# Mutating a nanobody against a bacterial YbhB/YbcL protein

The target is a bacterial YbhB/YbcL family Raf kinase inhibitor-like protein.

Target sequence: MQLLSPAFDYGKPIPKKYTCQGINISPPLIFKDVPAEAKSLALIVEDPDVPKNLREDGLWIHWVVYNLSPAITELVEGASIFAVQGLNTSGKGCYEGPCPPDRQHRYFFYCYALDTILPSEENVTRDQLLEVMEGHTIDNAELMGTYEKD

Starting nanobody, numbered sequentially along the chain: QVQLVESGGGLVQAGGSLRLSCAASGFTHHAQVAAWFRRAPGKEREFVAAISWRKGSTYYTDSVKGRFTISRDHAKNTVSLQMNSLRPEDTAVYYCARSLIFRNRYDESKYQYWGQGTRVTVSA

Co-folded model of the target and the binder:
Amino acid sequence: MQLLSPAFDYGKPIPKKYTCQGINISPPLIFKDVPAEAKSLALIVEDPDVPKNLREDGLWIHWVVYNLSPAITELVEGASIFAVQGLNTSGKGCYEGPCPPDRQHRYFFYCYALDTILPSEENVTRDQLLEVMEGHTIDNAELMGTYEKD
Amino acid sequence: QVQLVESGGGLVQAGGSLRLSCAASGFTHHAQVAAWFRRAPGKEREFVAAISWRKGSTYYTDSVKGRFTISRDHAKNTVSLQMNSLRPEDTAVYYCARSLIFRNRYDESKYQYWGQGTRVTVSA
């Protein structure tokens, strides 16, 4: 399975449009080679480079999505999500773009193919999603982009 | 970024015990499975044991079942292998590994993160 963006290559800067310094919409994503036995997809976007004096775990969750159709081939930029959206670190059920306070940060886009559909619940966190999908993951993909504010 | 470091290897007599430990740093806790593999001299690396990171389900190769116990500690971000009733055929370099997927946990090609290995020698 592969996760790609037409807006940036792995390890390259995320365009300003998808960040706090732009219109702050989700970037376009392409899903390739999803396993035929997959019943759903999950997507987690996170920044592990947060200064520890700002967050003890050094982590900011930018997007939590699950129960995406396994037949999906793309999400266009700013897509309406026909799936469950969990909470980002701001406590909102949506994409939140890069906004690093100090230096260039890495933003990891993790996709998981699952052999089941998960219960649809409100306010699911990234850690709760990781727990309930454990034992059901059959494939994964990673995309990473960087960002530094002007 | 992510580093796995094994410790606790050494020389032990047959019938003895060792406890291996694997510490992870820089981990975001996306791993779903932690495992131990081993490579005996002149052989290919083989599966030993695995544990599901959150739920704690354990899996063992037949030759170690009942003698080895895998465990994990969430707070320390460590995985351990308690090896009892050691035999000379358990002599190998032991590697810890972590996977982002659960399926095919016996297949080393499904593991994204690996340690450098720790040597275990079991003398007759």

All structures and outcomes here are computed predictions, not laboratory measurements.

## H29D

H29D, in CDR1, is superior to the starting design by the score and becomes the baseline. His29 only grazes the target's Arg126 and Leu130, and Asp29 grazes Arg126 alone. A negative charge near that arginine plausibly helps, although no salt bridge appears in this model.

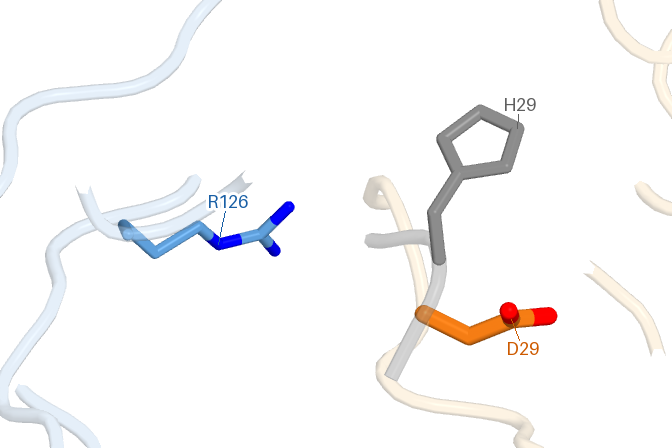
H29D beside target Arg126, with the old side chain gray, the new one orange and the target's residues blue. Dashes in these pictures mark polar contacts in a single prediction; only those that persist from model to model count as bonds in the text.

## H30F and Q32L

This CDR1 pair is far inferior by the score and is dropped. In the baseline, His30 rests against target Ile44, Glu46, Tyr110, Tyr112 and Leu130 and hydrogen-bonds to Glu46, Tyr112 and Arg126. The binder's Gln32 hydrogen-bonds to target Thr137. Neither new side chain can make such bonds, which may be why the variant has no reliable predicted placement.

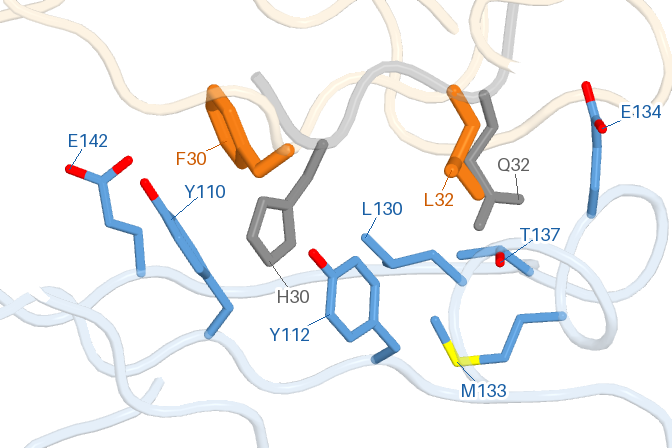
H30F and Q32L, with target residues including Tyr110, Tyr112, Leu130 and Thr137.

## R54K

By the score, R54K in CDR2 is far inferior, so the baseline stands. Arg54 lies against target Leu130, Glu131 and Glu134, makes a backbone hydrogen bond to Glu134, and sits near the like-charged Arg126. Lysine keeps the positive charge, yet no convincing complex emerges. The contacts do not explain so large a drop.

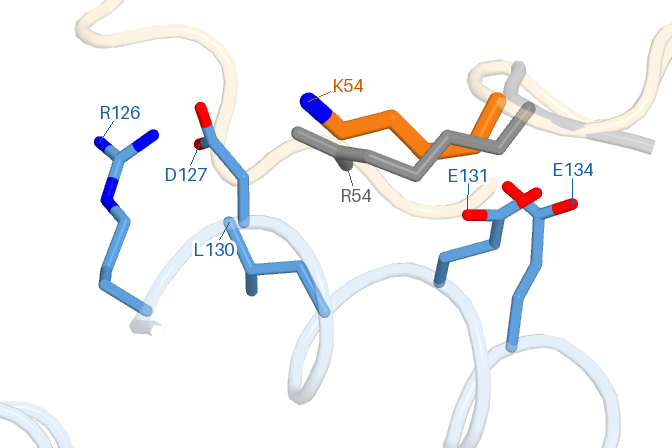
R54K among target Arg126, Asp127, Leu130, Glu131 and Glu134.

## Q32R and L100S

Q32R with L100S, in CDR3, is superior by the score, and both carry forward. Arg32 trades glutamine's hydrogen bond to target Thr137 for a salt bridge with Glu134 and packing against Leu130 and Glu134. Where Leu100 simply leans on target Asn140, Ser100 hydrogen-bonds to it and adds a backbone bond to Thr137. Both seem suited to their polar partners, but neither can be credited alone.

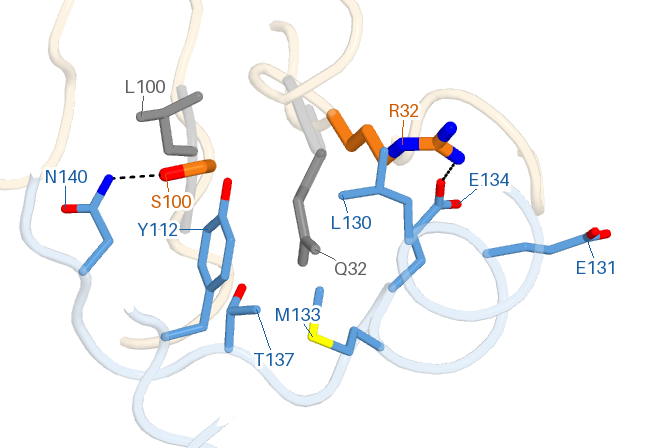
Q32R and L100S, with target residues including Leu130, Glu134, Thr137 and Asn140.

## R54L, S100N and R103D

These three mutations are far inferior by the score and are not kept. In the baseline, Arg54 contacts target Glu131 and Glu134, Ser100 bonds to target Thr137 and Asn140, and CDR3's Arg103 forms a salt bridge with target Asp115. Removing two positive charges and adding a negative one probably suits this acidic surface poorly, though there is no dependable model of the complex to check.

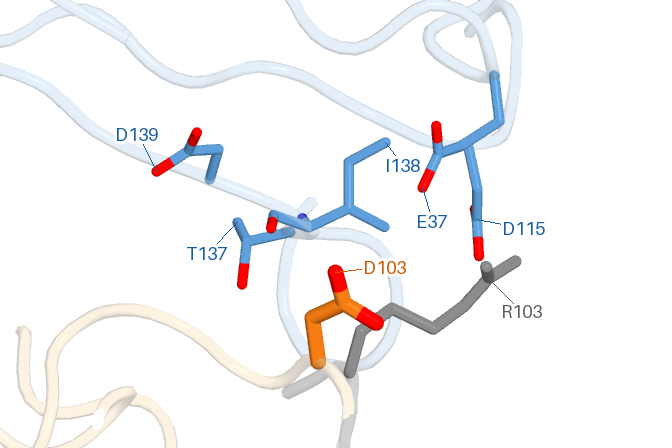
R103D, laid onto the earlier design's pose, near target Glu37, Asp115, Thr137, Ile138 and Asp139.

## H30P and R32S

The variant carrying H30P and R32S is far inferior by the score, leaving the baseline unchanged. Proline cannot reproduce His30's hydrogen bonds to target Glu46 and Tyr112, and serine cannot replace Arg32's salt bridge to target Glu134. Either loss could explain why the nanobody is no longer placed with confidence.

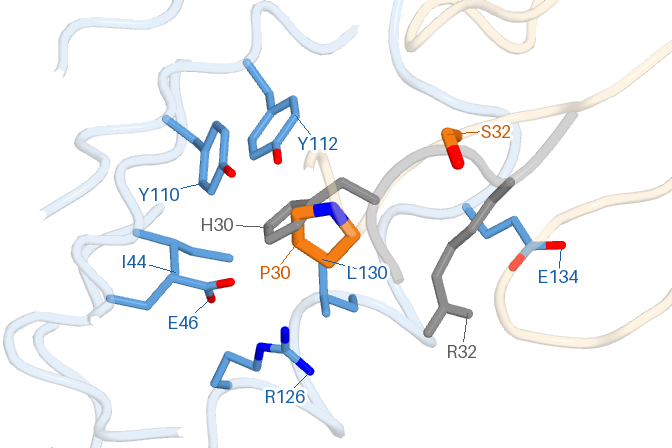
H30P and R32S, with target residues including Glu46, Tyr110, Tyr112 and Glu134.

## R32Q, V33G and R54K

Together, R32Q, V33G and R54K are superior by the score and form the new baseline. Gln32 gives up the salt bridge to target Glu134 and regains its hydrogen bond to Thr137. Lys54 forms a salt bridge with target Asp127 and lies along Leu130, Glu131 and Glu134, despite the nearby Arg126. CDR1 position 33 makes no lasting contact as valine or glycine.

Elsewhere, binder His30 and Ser52 gain hydrogen bonds to target Arg126 and Glu134 respectively, while binder Ser100 loses its backbone bond. Since R54K alone fares badly on an earlier baseline, its effect appears to depend on context. Gly33 might let the loops settle differently, but no variant isolates it.

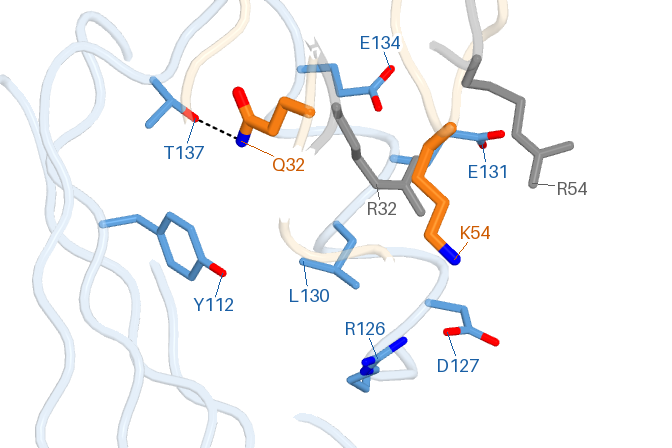
R54K and R32Q, with target residues including Asp127, Leu130, Glu134 and Thr137.

## G56P and S100I

Combining G56P in CDR2 with S100I gives a variant far inferior by the score, and it is discarded. Pro56 loses glycine's faint contact with target Glu134, while Ile100, like serine, only brushes target Asn140. These small changes explain little, although proline may restrict a backbone that needs glycine's freedom.

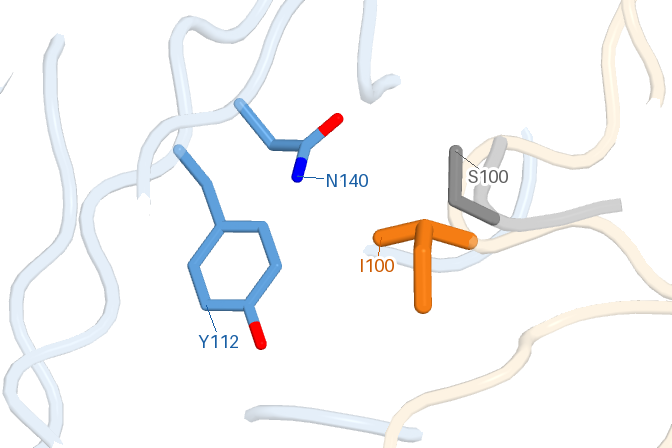
S100I beside target Tyr112 and Asn140.

## W53H

W53H, in CDR2, is far inferior by the score, so tryptophan stays. Both residues make the same backbone hydrogen bond to target Glu134. Elsewhere, binder Gln32 shifts its packing from target Glu134 to Thr137, and binder Ile101 loses its packing against target Asn140. The larger ring may support the shape of the binding loops, but its direct contacts do not account for the result.

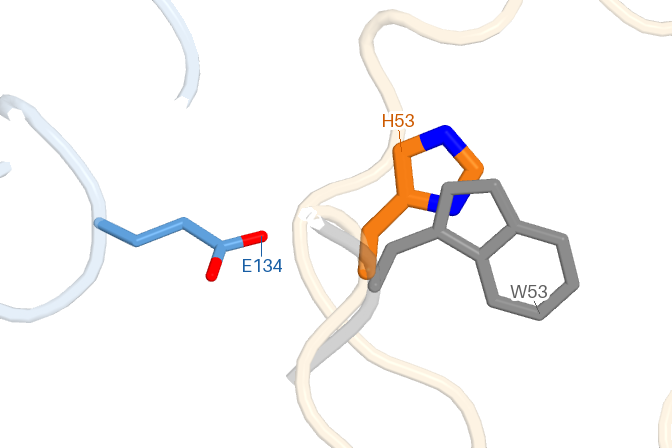
W53H beside target Glu134.

## D29F, A31E and S100L

By the score, this trio is far inferior and is set aside. In the current baseline, Asp29 forms a salt bridge with target Arg126, which phenylalanine cannot do. Binder Ala31, in CDR1, has no persistent contact, and Ser100 only skims target Asn140. The lost charge pair is a plausible cause, but the variant's placement is too uncertain to tell.

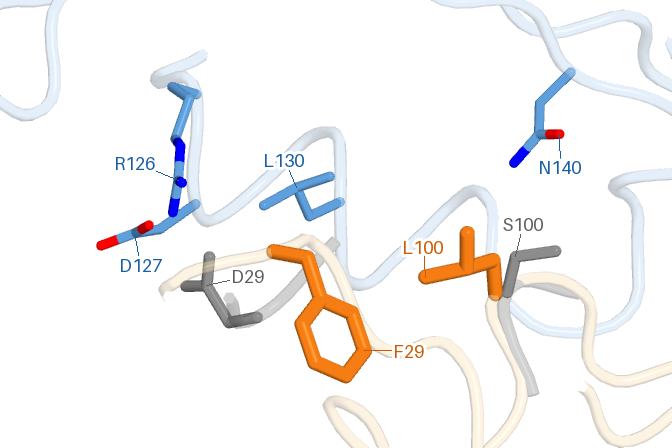
D29F and S100L, laid onto the earlier design's pose, near target Arg126, Asp127, Leu130 and Asn140.

## K54F, G56L and S100N

The baseline also holds against K54F, G56L and S100N, which together are far inferior by the score. Phe54 keeps lysine's packing and backbone bond but loses the salt bridge to target Asp127. The bridge from binder Asp29 to target Arg126 disappears too. Leu56 makes no stable contact, and Asn100 only grazes target Thr137 and Asn140. Packing seemingly cannot replace the charge pairs, though losing Gly56 may also matter.

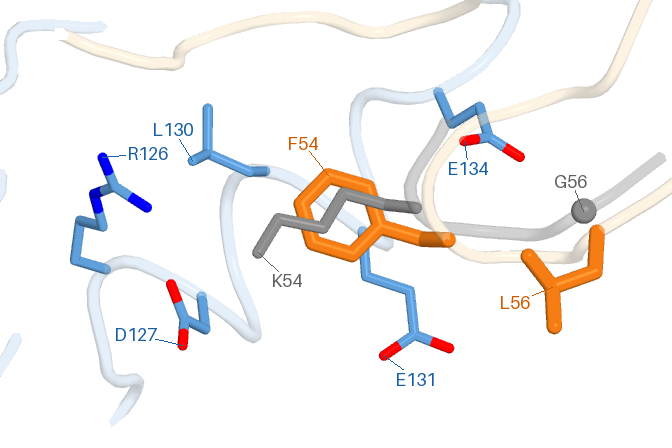
K54F and G56L near target Arg126, Asp127, Leu130, Glu131 and Glu134.

## H30Y

On its own, H30Y is far inferior by the score and is not adopted. His30 nestles against target Ile44, Glu46, Tyr110 and Leu130 while hydrogen-bonding to Glu46, Tyr112 and Arg126. With tyrosine, no trustworthy bound arrangement is found. This single mutation suggests that the site needs histidine's compact ring and its nitrogens, which can donate and accept hydrogen bonds.

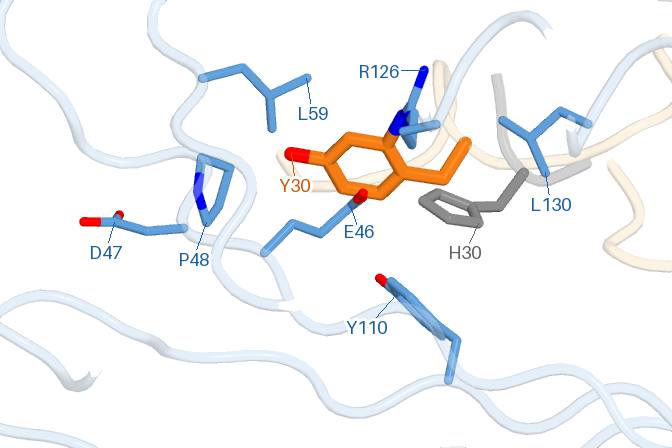
H30Y, with target residues including Glu46, Tyr110, Arg126 and Leu130.

## H30S, K54R and K55R

This combination proves far inferior by the score, and none of it carries forward. Serine is probably too short to span His30's contacts. The arginines preserve charge but reshape CDR2, where Lys54 pairs with target Asp127 and Lys55 lies against target Glu131 and hydrogen-bonds to Glu134. The complex cannot be modelled reliably. Losing His30 is a likely cause, though it is not isolated here.

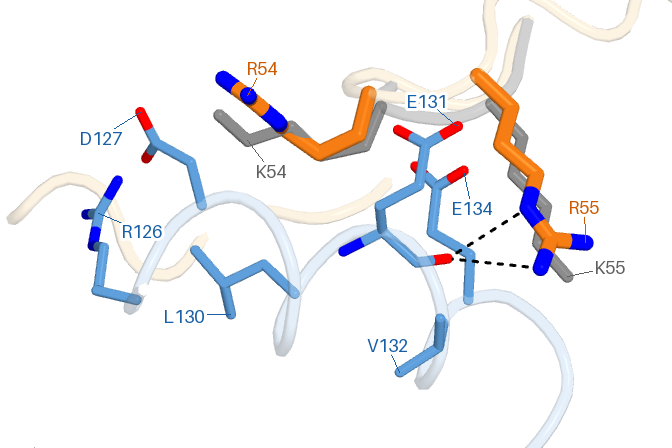
K54R and K55R, with target residues including Asp127, Glu131 and Glu134.

## G56A and R103Y

G56A with R103Y is far inferior by the score, so the baseline remains. Arg103 pairs with target Asp115 and rests on Ile138, whereas binder Gly56 hardly reaches target Glu134. Tyrosine removes the charge and alanine reduces backbone freedom. Either might explain the lack of a well-defined complex.

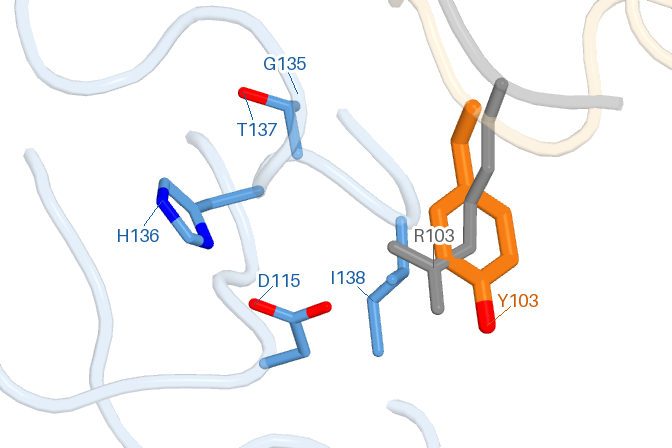
R103Y near target Asp115, Gly135, His136, Thr137 and Ile138.

## D29Y

D29Y is far inferior by the score, and aspartate is retained. Asp29 forms a salt bridge with target Arg126 despite the nearby Asp127, while Tyr29 instead lies against target Tyr110 and Glu142. Binder His30 gains packing against target Tyr112, and binder Ser100 a hydrogen bond to target Asn140, but these additions apparently do not offset the lost charge pair.

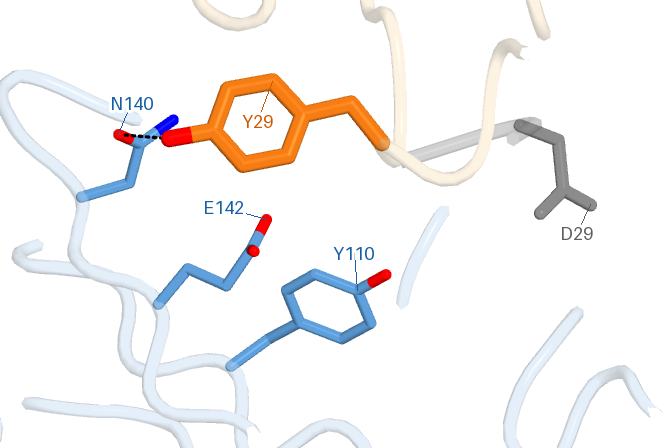
D29Y, with the old binder laid onto the new pose, near target Tyr110, Asn140 and Glu142.

## The resulting design

The best design is the baseline established by R32Q, V33G and R54K. It differs from the start by H29D, V33G, R54K and L100S and is far superior to it by the score. Confidence in its predicted interface is moderate.

Final sequence: QVQLVESGGGLVQAGGSLRLSCAASGFTDHAQGAAWFRRAPGKEREFVAAISWKKGSTYYTDSVKGRFTISRDHAKNTVSLQMNSLRPEDTAVYYCARSSIFRNRYDESKYQYWGQGTRVTVSA

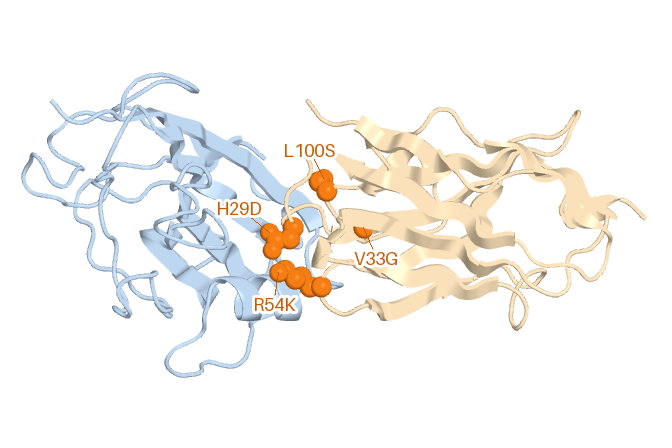
The whole final complex, with the target pale blue, the binder pale orange and side chains that differ from the start as orange spheres.

## What this target wants from a binder

In CDR1, the predictions favor histidine at 30, hydrogen-bonding to the target's strand residues Glu46 and Tyr112 and helix residue Arg126. They also favor aspartate at 29, facing target Arg126. Glutamine at 32 reaches target Thr137, although arginine also works in one background.

In CDR2, they favor tryptophan at 53 within a Ser52 to Lys55 stretch that hydrogen-bonds around target Glu134. Position 54 does best with a long, positive side chain, which in the final background is a lysine paired with target Asp127.

In CDR3, the favored design has a small, polar serine at 100, isoleucine at 101 against target Thr137, Asp139 and Asn140, and arginine at 103 opposite target Asp115.

The predictions argue against replacing the binder's His30, shrinking Trp53 to histidine, or exchanging salt bridges for aromatic packing. Replacing binder Gly56, Ser100 or Arg103 also looks unfavorable, though that evidence comes only from combined mutations.